User: The target is a VOC domain-containing protein, possibly just one domain of it: MIKGFGGIFWRTRNLEAIKKWYSDVLQVEIEDWNGTVIKPQAGNETIFSFFSENDSYFPTEQQVMLNFQVYNLDETIKHLEQIGVPLAKKKESSEFGQFIWIEDPEGRLIELWEK

The starting binder is an antibody Fv: VH: QVQLQQSGPGLVKPSGTLSLTCAVSGASINPFQYWSWVRQSPGRGLEWIGGITGEEVTYYSPSLKSRVTMSVDQPKNQFSLHLTSVTAADTAVYYCARLGFDQSYWGQGTLVTVSS VL: DIQLTQSPSSLSVSVGDRVTITCRASQAIYKLLAWYQQKPGKAPKLLLYAADLLQSGVPSRFSGSGSGTDFTLTISSLQPEDFATYYCQHNLGWGFFGGGTKVEIK

In silico complex, binder last:
Amino acid sequence: MIKGFGGIFWRTRNLEAIKKWYSDVLQVEIEDWNGTVIKPQAGNETIFSFFSENDSYFPTEQQVMLNFQVYNLDETIKHLEQIGVPLAKKKESSEFGQFIWIEDPEGRLIELWEK
Amino acid sequence: QVQLQQSGPGLVKPSGTLSLTCAVSGASINPFQYWSWVRQSPGRGLEWIGGITGEEVTYYSPSLKSRVTMSVDQPKNQFSLHLTSVTAADTAVYYCARLGFDQSYWGQGTLVTVSS
Amino acid sequence: DIQLTQSPSSLSVSVGDRVTITCRASQAIYKLLAWYQQKPGKAPKLLLYAADLLQSGVPSRFSGSGSGTDFTLTISSLQPEDFATYYCQHNLGWGFFGGGTKVEIK
């Protein structure tokens, strides 16, 4: 029945700012139609998961946390340092990979992941 | 909306510790937000001191790094600056700030004088 | 560390003049640059962010441009209330301010 994810659609208080932020900070090119097509790459997985409403892994007032899988987390960290983006939490390692977190322009926590 | 209210002594003795606290209202300090301290001394421009997230990831100006610590008190919705071994060169107006991508909020400023 | 170099350090100008202030970053920062205005005795006020987006309530005579390392703040027709010191800064809060540009009105 479900073939896979078809899209994620978000509201923003400042469309021009959010587009520039995603393009410059995460190098996700947002086009004039206010979106982009991200095609899966080899080794990319999309996780669909739930957290209880009181779980503090990300802000309890935040309904959804985007997780972007990256090619090389250490190079991503170097890029973020070069452009002055602070990490919201210290890098963590587990059996599932390596993780960092940053804040988007509207206070959303974003997770960056290398498996 | 978001308001930042500073507190702390305006006079500090040489070689002492400068300590300032910033109380946040209109929003809660969550573990992930980044909060900053900036100062401005006579004859100088704005000088970024550093910042801290609610999870206490810290970024300090290289010139001050050896003397600066910052902390967050999430239950009290406050974040703090400590600068040790102060001299007359540390006399300045100190600001706490939330320096976001498309918003900025500043405390009222605290003149801290380092004097005998 | 990203260093920001502003020029000029000061300007003496007349009402109605076009004012241009530049900021150069020591390494490429895309469009991640903010401009602040500070008047005597007050905290800085955000004018522009993301190099060229005006903060709410900022008059349209203010504009910004640039990407990478070279950025410009322009005031198209200076008004008496525009005398102030202007600073560039990294737009995400981690980073240094430029040295400032004092704009004085004759």

Where do they meet?

Reply: The site spans a helix bearing Ala17, Lys20 and Asp24, the stretch from Ile83 to Lys89, and patches around Pro59, Glu103 and Pro105. Binder residues are marked VH or VL, unmarked residues are the target's, and numbering is sequential along each chain. All structures and binding outcomes here come from computation, not measurement. Each step is compared with the parent, the best design so far.

User: What does VH N30K do?

Reply: Predicted binding is much weaker. VH Asn30 only grazes Pro59 and Glu61, and with lysine the complex cannot be modelled reliably. Such faint contacts don't explain so large a loss.

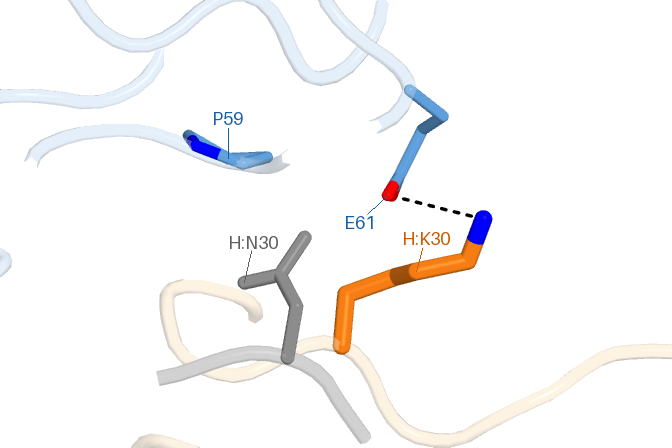
VH N30K near Pro59 and Glu61, with the old side chain gray, the new one orange and target residues blue. Only one of the repeated predictions is pictured each time, with dashes for its possible hydrogen bonds; the text follows the consensus of the predictions, so the two can differ.

User: And VL A50P?

Reply: It is predicted to destabilize the complex severely. The backbone of VL Ala50 hydrogen-bonds to Lys20, while the proline variant has no dependable placement. Proline's ring restricts the backbone and may distort this loop.

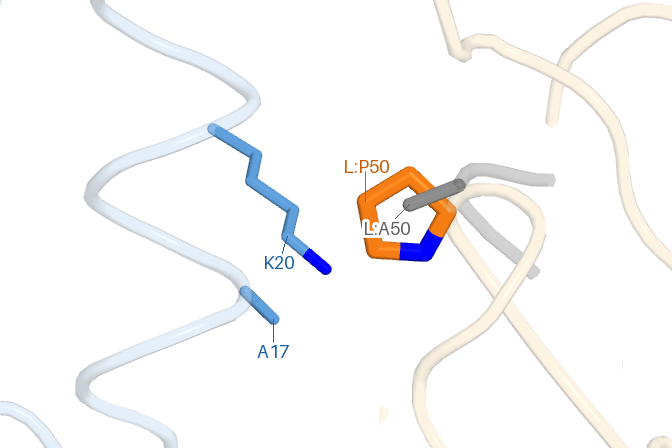
VL A50P beside Ala17 and Lys20.

User: How about VL Y30H?

Reply: Computed binding goes down sharply. VL Tyr30 rests against Asp24, His79 and Ile83; with histidine, the binding arrangement becomes uncertain. A smaller, more polar ring may cover this patch poorly.

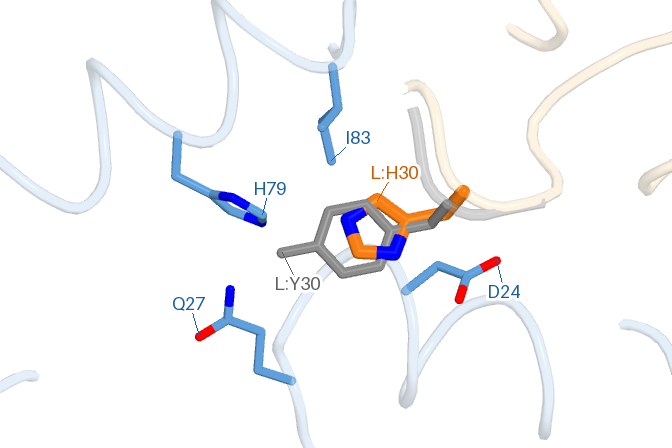
VL Y30H with Asp24, Gln27, His79 and Ile83.

User: What happens with VH Y59L?

Reply: It is predicted to be highly damaging. VH Tyr59 lies against Pro86 and hydrogen-bonds to the Leu87 backbone. The leucine variant yields no trustworthy complex, plausibly because it lacks both the flat ring and the hydroxyl.

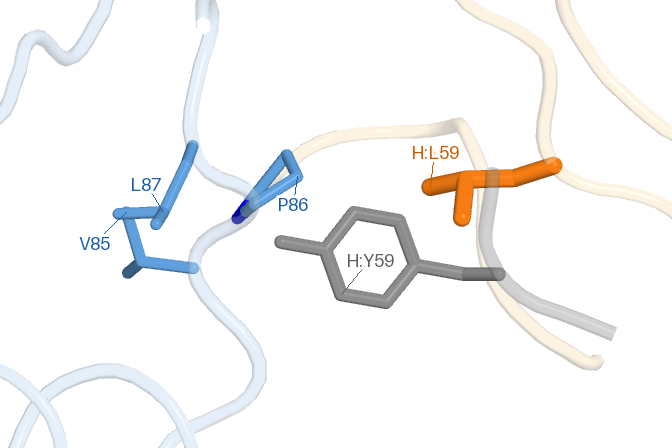
VH Y59L next to Val85, Pro86 and Leu87.

User: And VH D102I?

Reply: Predicted binding is stronger, making this the new parent. VH Asp102 forms a salt bridge with Arg13, whereas isoleucine nestles against Asn14 and Pro105. Hydrogen bonds from VH Gln103 to Arg13 and VL Tyr49 to Asn14 also disappear, while VL Lys31 gains contact with Lys20. The new packing seems to outweigh polar links that must compete with water.

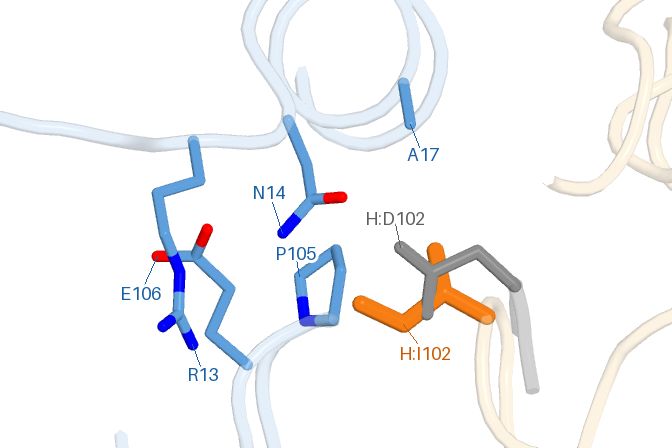
VH D102I among Arg13, Asn14, Ala17, Pro105 and Glu106.

User: What about VH Y34F?

Reply: It is predicted to be tolerated, without a gain, so the parent stays. Either ring sits against Pro86, suggesting the hydroxyl adds little.

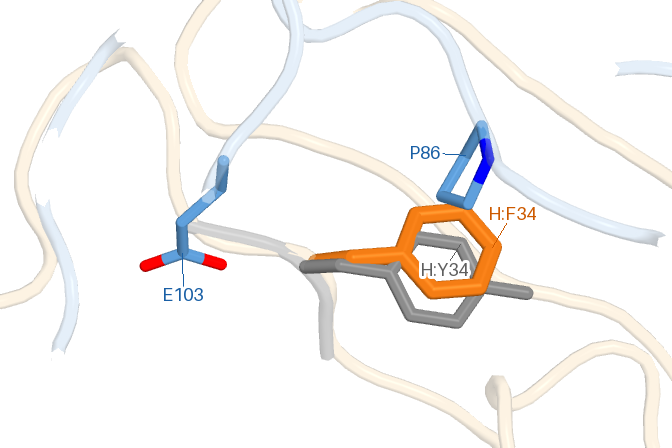
VH Y34F with Pro86 and Glu103.

User: And VL Y30F?

Reply: Computed binding hardly moves, and the parent is unchanged. Phenylalanine keeps tyrosine's contacts with Asp24, His79 and Ile83. Given the histidine result, the six-membered ring appears to matter more than the hydroxyl.

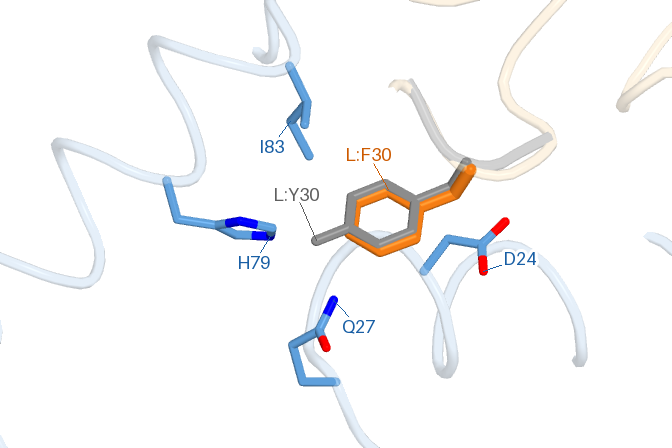
VL Y30F with Asp24, Gln27, His79 and Ile83.

User: How does VL A50Q fare?

Reply: It is predicted to weaken binding. Glutamine touches Ala17 and Lys20 and hydrogen-bonds to the Ala17 backbone, but alanine's backbone bond to Lys20 is gone. VH Phe101 also loses Ala17, which VH Ile102 picks up. Together with the proline result, this suggests the position suits a small residue that leaves the backbone undisturbed.

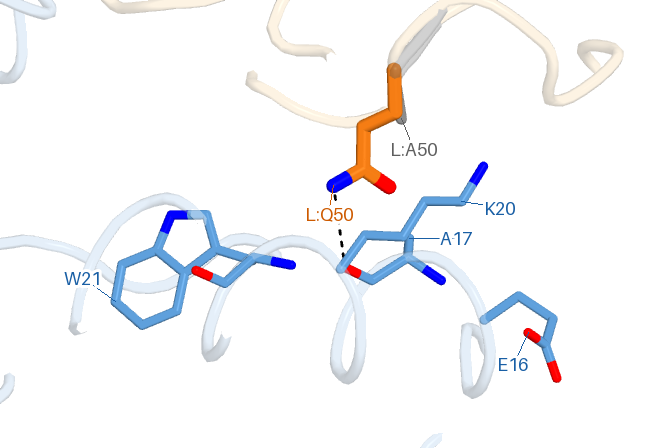
VL A50Q beside Glu16, Ala17, Lys20 and Trp21.

User: What about VH Y34F, VH E55T and VL W94L together?

Reply: They are predicted to stabilize the complex, and all three carry forward. VH Phe34 stays on Pro86. VH Thr55 keeps glutamate's contact with Lys89 and adds a hydrogen bond to the Ala88 backbone. VL Leu94 retains tryptophan's backbone bond to Gly84 while trading Glu81 for Pro86. VH Y34F alone is neutral, which hints at the other edits, but none can be credited individually.

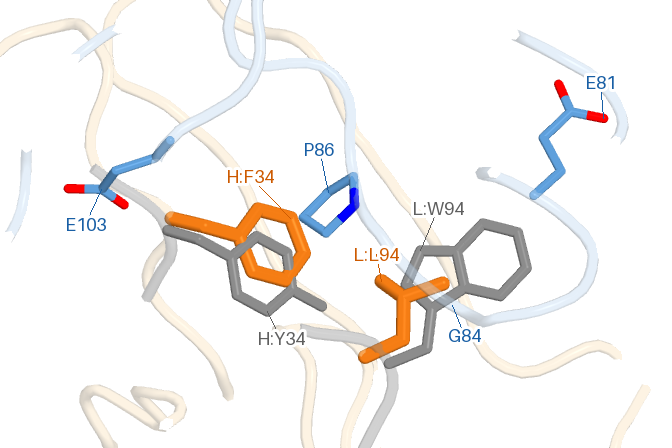
VL W94L and VH Y34F with Glu81, Gly84, Pro86 and Glu103.

User: And VH T55L?

Reply: Computed binding goes down. Leucine still reaches Lys89 but loses the hydrogen bond to Ala88, and VH Asn30 slips off Pro59. Threonine's hydroxyl probably supplies an anchor that a hydrocarbon side chain cannot.

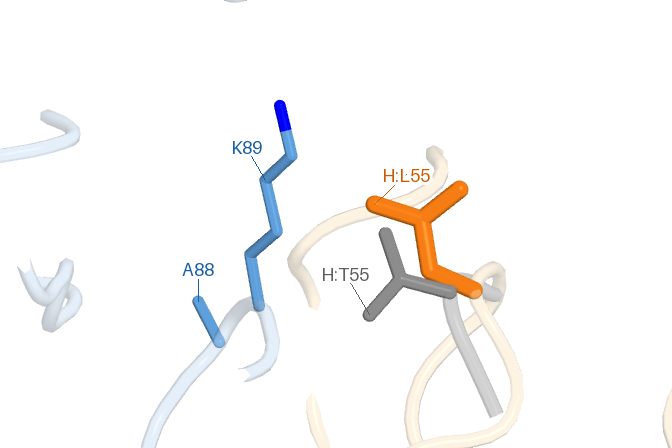
VH T55L beside Ala88 and Lys89.

User: What does VH Q103A do?

Reply: Predicted binding is about the same, so the edit is not kept. Neither glutamine nor alanine contacts the target consistently in this parent, which fits the indifference.

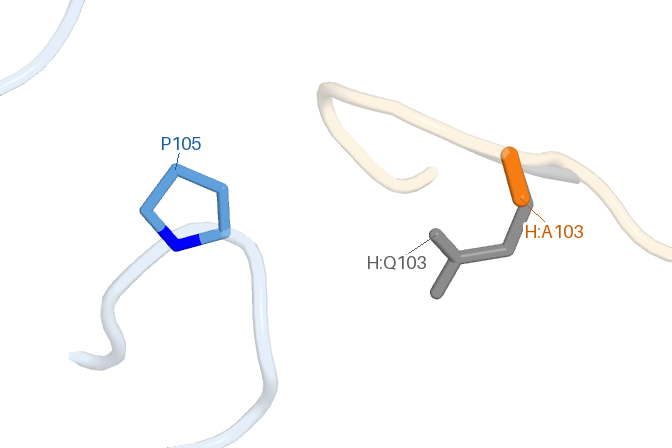
VH Q103A near Pro105.

User: How about VH I102E, VL G93S and VL L94F together?

Reply: The set is predicted to be tolerated, and the parent stands. VH Glu102 keeps Ala17 and Pro105 but loses Asn14 and puts negative charge near Glu106. Where glycine only brushes the target, VL Ser93 touches Pro86 and forms a backbone bond with Gly84. VL Phe94 loses its own such bond but reaches Glu81. Gains and losses may cancel, though their shares can't be separated.

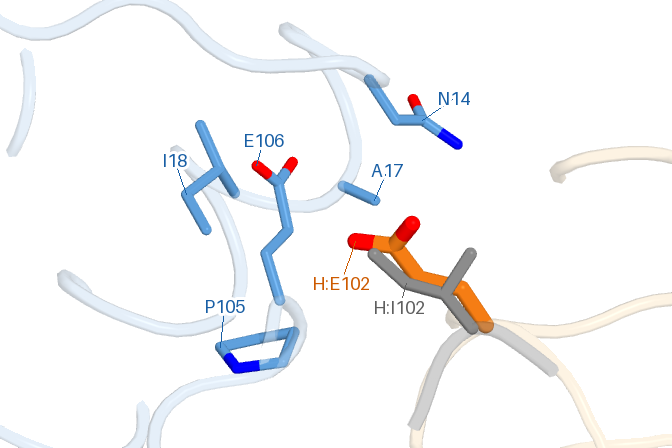
VH I102E among Asn14, Ala17, Ile18, Pro105 and Glu106.

User: And VH F101K?

Reply: It is predicted to weaken binding drastically. VH Phe101 fits against Ala17, Trp21 and Pro105, and with lysine no credible complex emerges. Placing a charge on this nonpolar patch is probably costly.

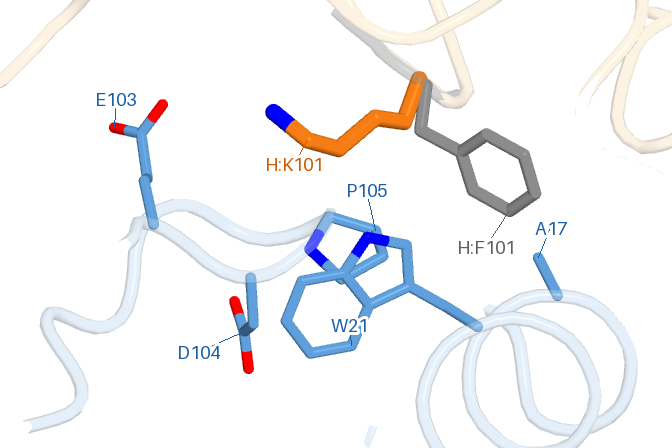
VH F101K with Ala17, Trp21, Glu103, Asp104 and Pro105.

User: What happens with VL K31H?

Reply: Computed binding goes up, and the edit joins the parent. VL Lys31 holds a positive charge close to Lys20. Histidine, usually neutral, keeps that contact and hydrogen-bonds to Asp24 through both backbone and side chain. Less repulsion and better bonding likely both help.

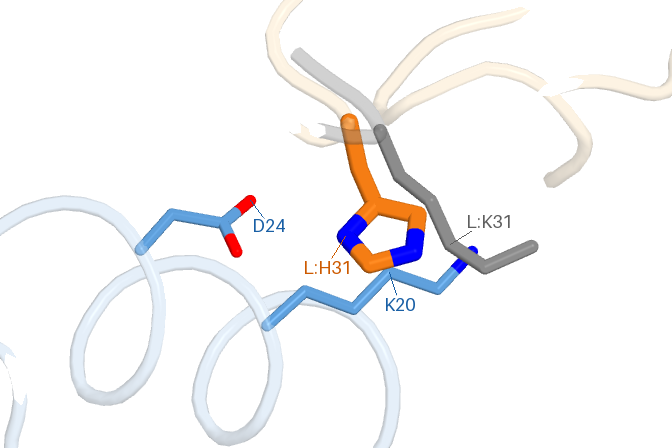
VL K31H beside Lys20 and Asp24.

User: And VL G93P?

Reply: It is predicted to be advantageous and carries forward. Glycine has no lasting contact here, whereas proline lies against Pro86 and may stiffen the binder loop. VH Tyr59 also gains a hydrogen bond to Glu81, although VL Tyr30 loses His79 and VH Phe32 loses Ala88.

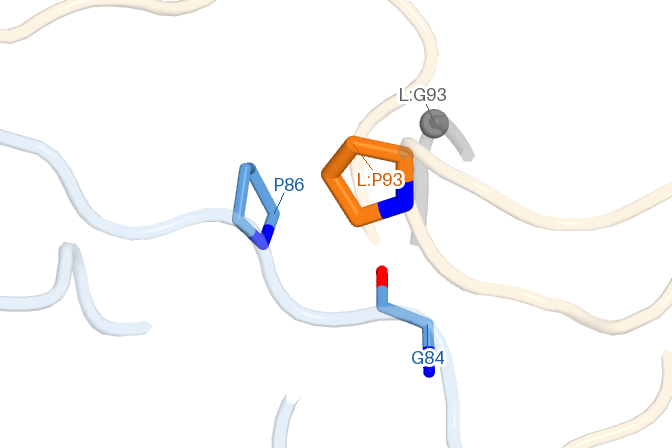
VL G93P next to Gly84 and Pro86.

User: What about VH R98M?

Reply: Predicted binding is weaker. VH Arg98 forms a salt bridge with Glu103, while methionine makes no persistent contact. VH Asn30 and VH Phe32 pick up Glu103, but apparently cannot replace the charge pairing.

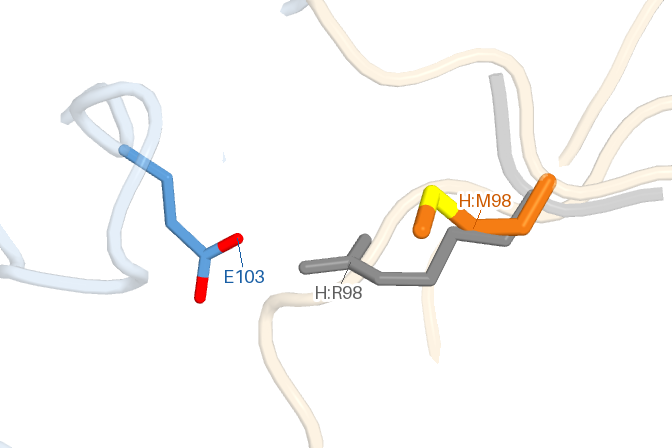
VH R98M near Glu103.

User: Which design comes out best?

Reply: It carries VH Y34F, E55T and D102I with VL K31H, G93P and W94L. Its predicted binding is much stronger than the start's, and its interface is modelled with confidence: VH: QVQLQQSGPGLVKPSGTLSLTCAVSGASINPFQFWSWVRQSPGRGLEWIGGITGTEVTYYSPSLKSRVTMSVDQPKNQFSLHLTSVTAADTAVYYCARLGFIQSYWGQGTLVTVSS VL: DIQLTQSPSSLSVSVGDRVTITCRASQAIYHLLAWYQQKPGKAPKLLLYAADLLQSGVPSRFSGSGSGTDFTLTISSLQPEDFATYYCQHNLPLGFFGGGTKVEIK

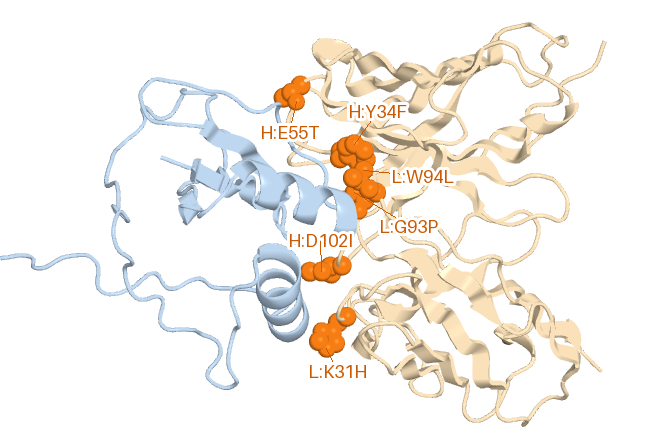
The whole final complex, with the target pale blue, the binder pale orange and side chains that differ from the start as orange spheres.

User: What does this target want from a binder?

Reply: The predictions favor aromatic rings at the main packing sites: VH Phe101 on Ala17, Trp21 and Pro105, VH Tyr59 on Pro86 with its bond to Leu87, and tyrosine or phenylalanine at VL 30. They also favor nonpolar packing from VH Ile102 on Pro105 and VL Pro93 on Pro86. The preferred polar partners are VH Arg98 for Glu103, VH Thr55 for the Ala88 backbone and VL His31 for Asp24, with a small alanine at VL 50.

They argue against lysine at VH 30, VH 101 or VL 31, histidine at VL 30, proline or glutamine at VL 50, and purely nonpolar replacements for VH Thr55, VH Tyr59 or VH Arg98.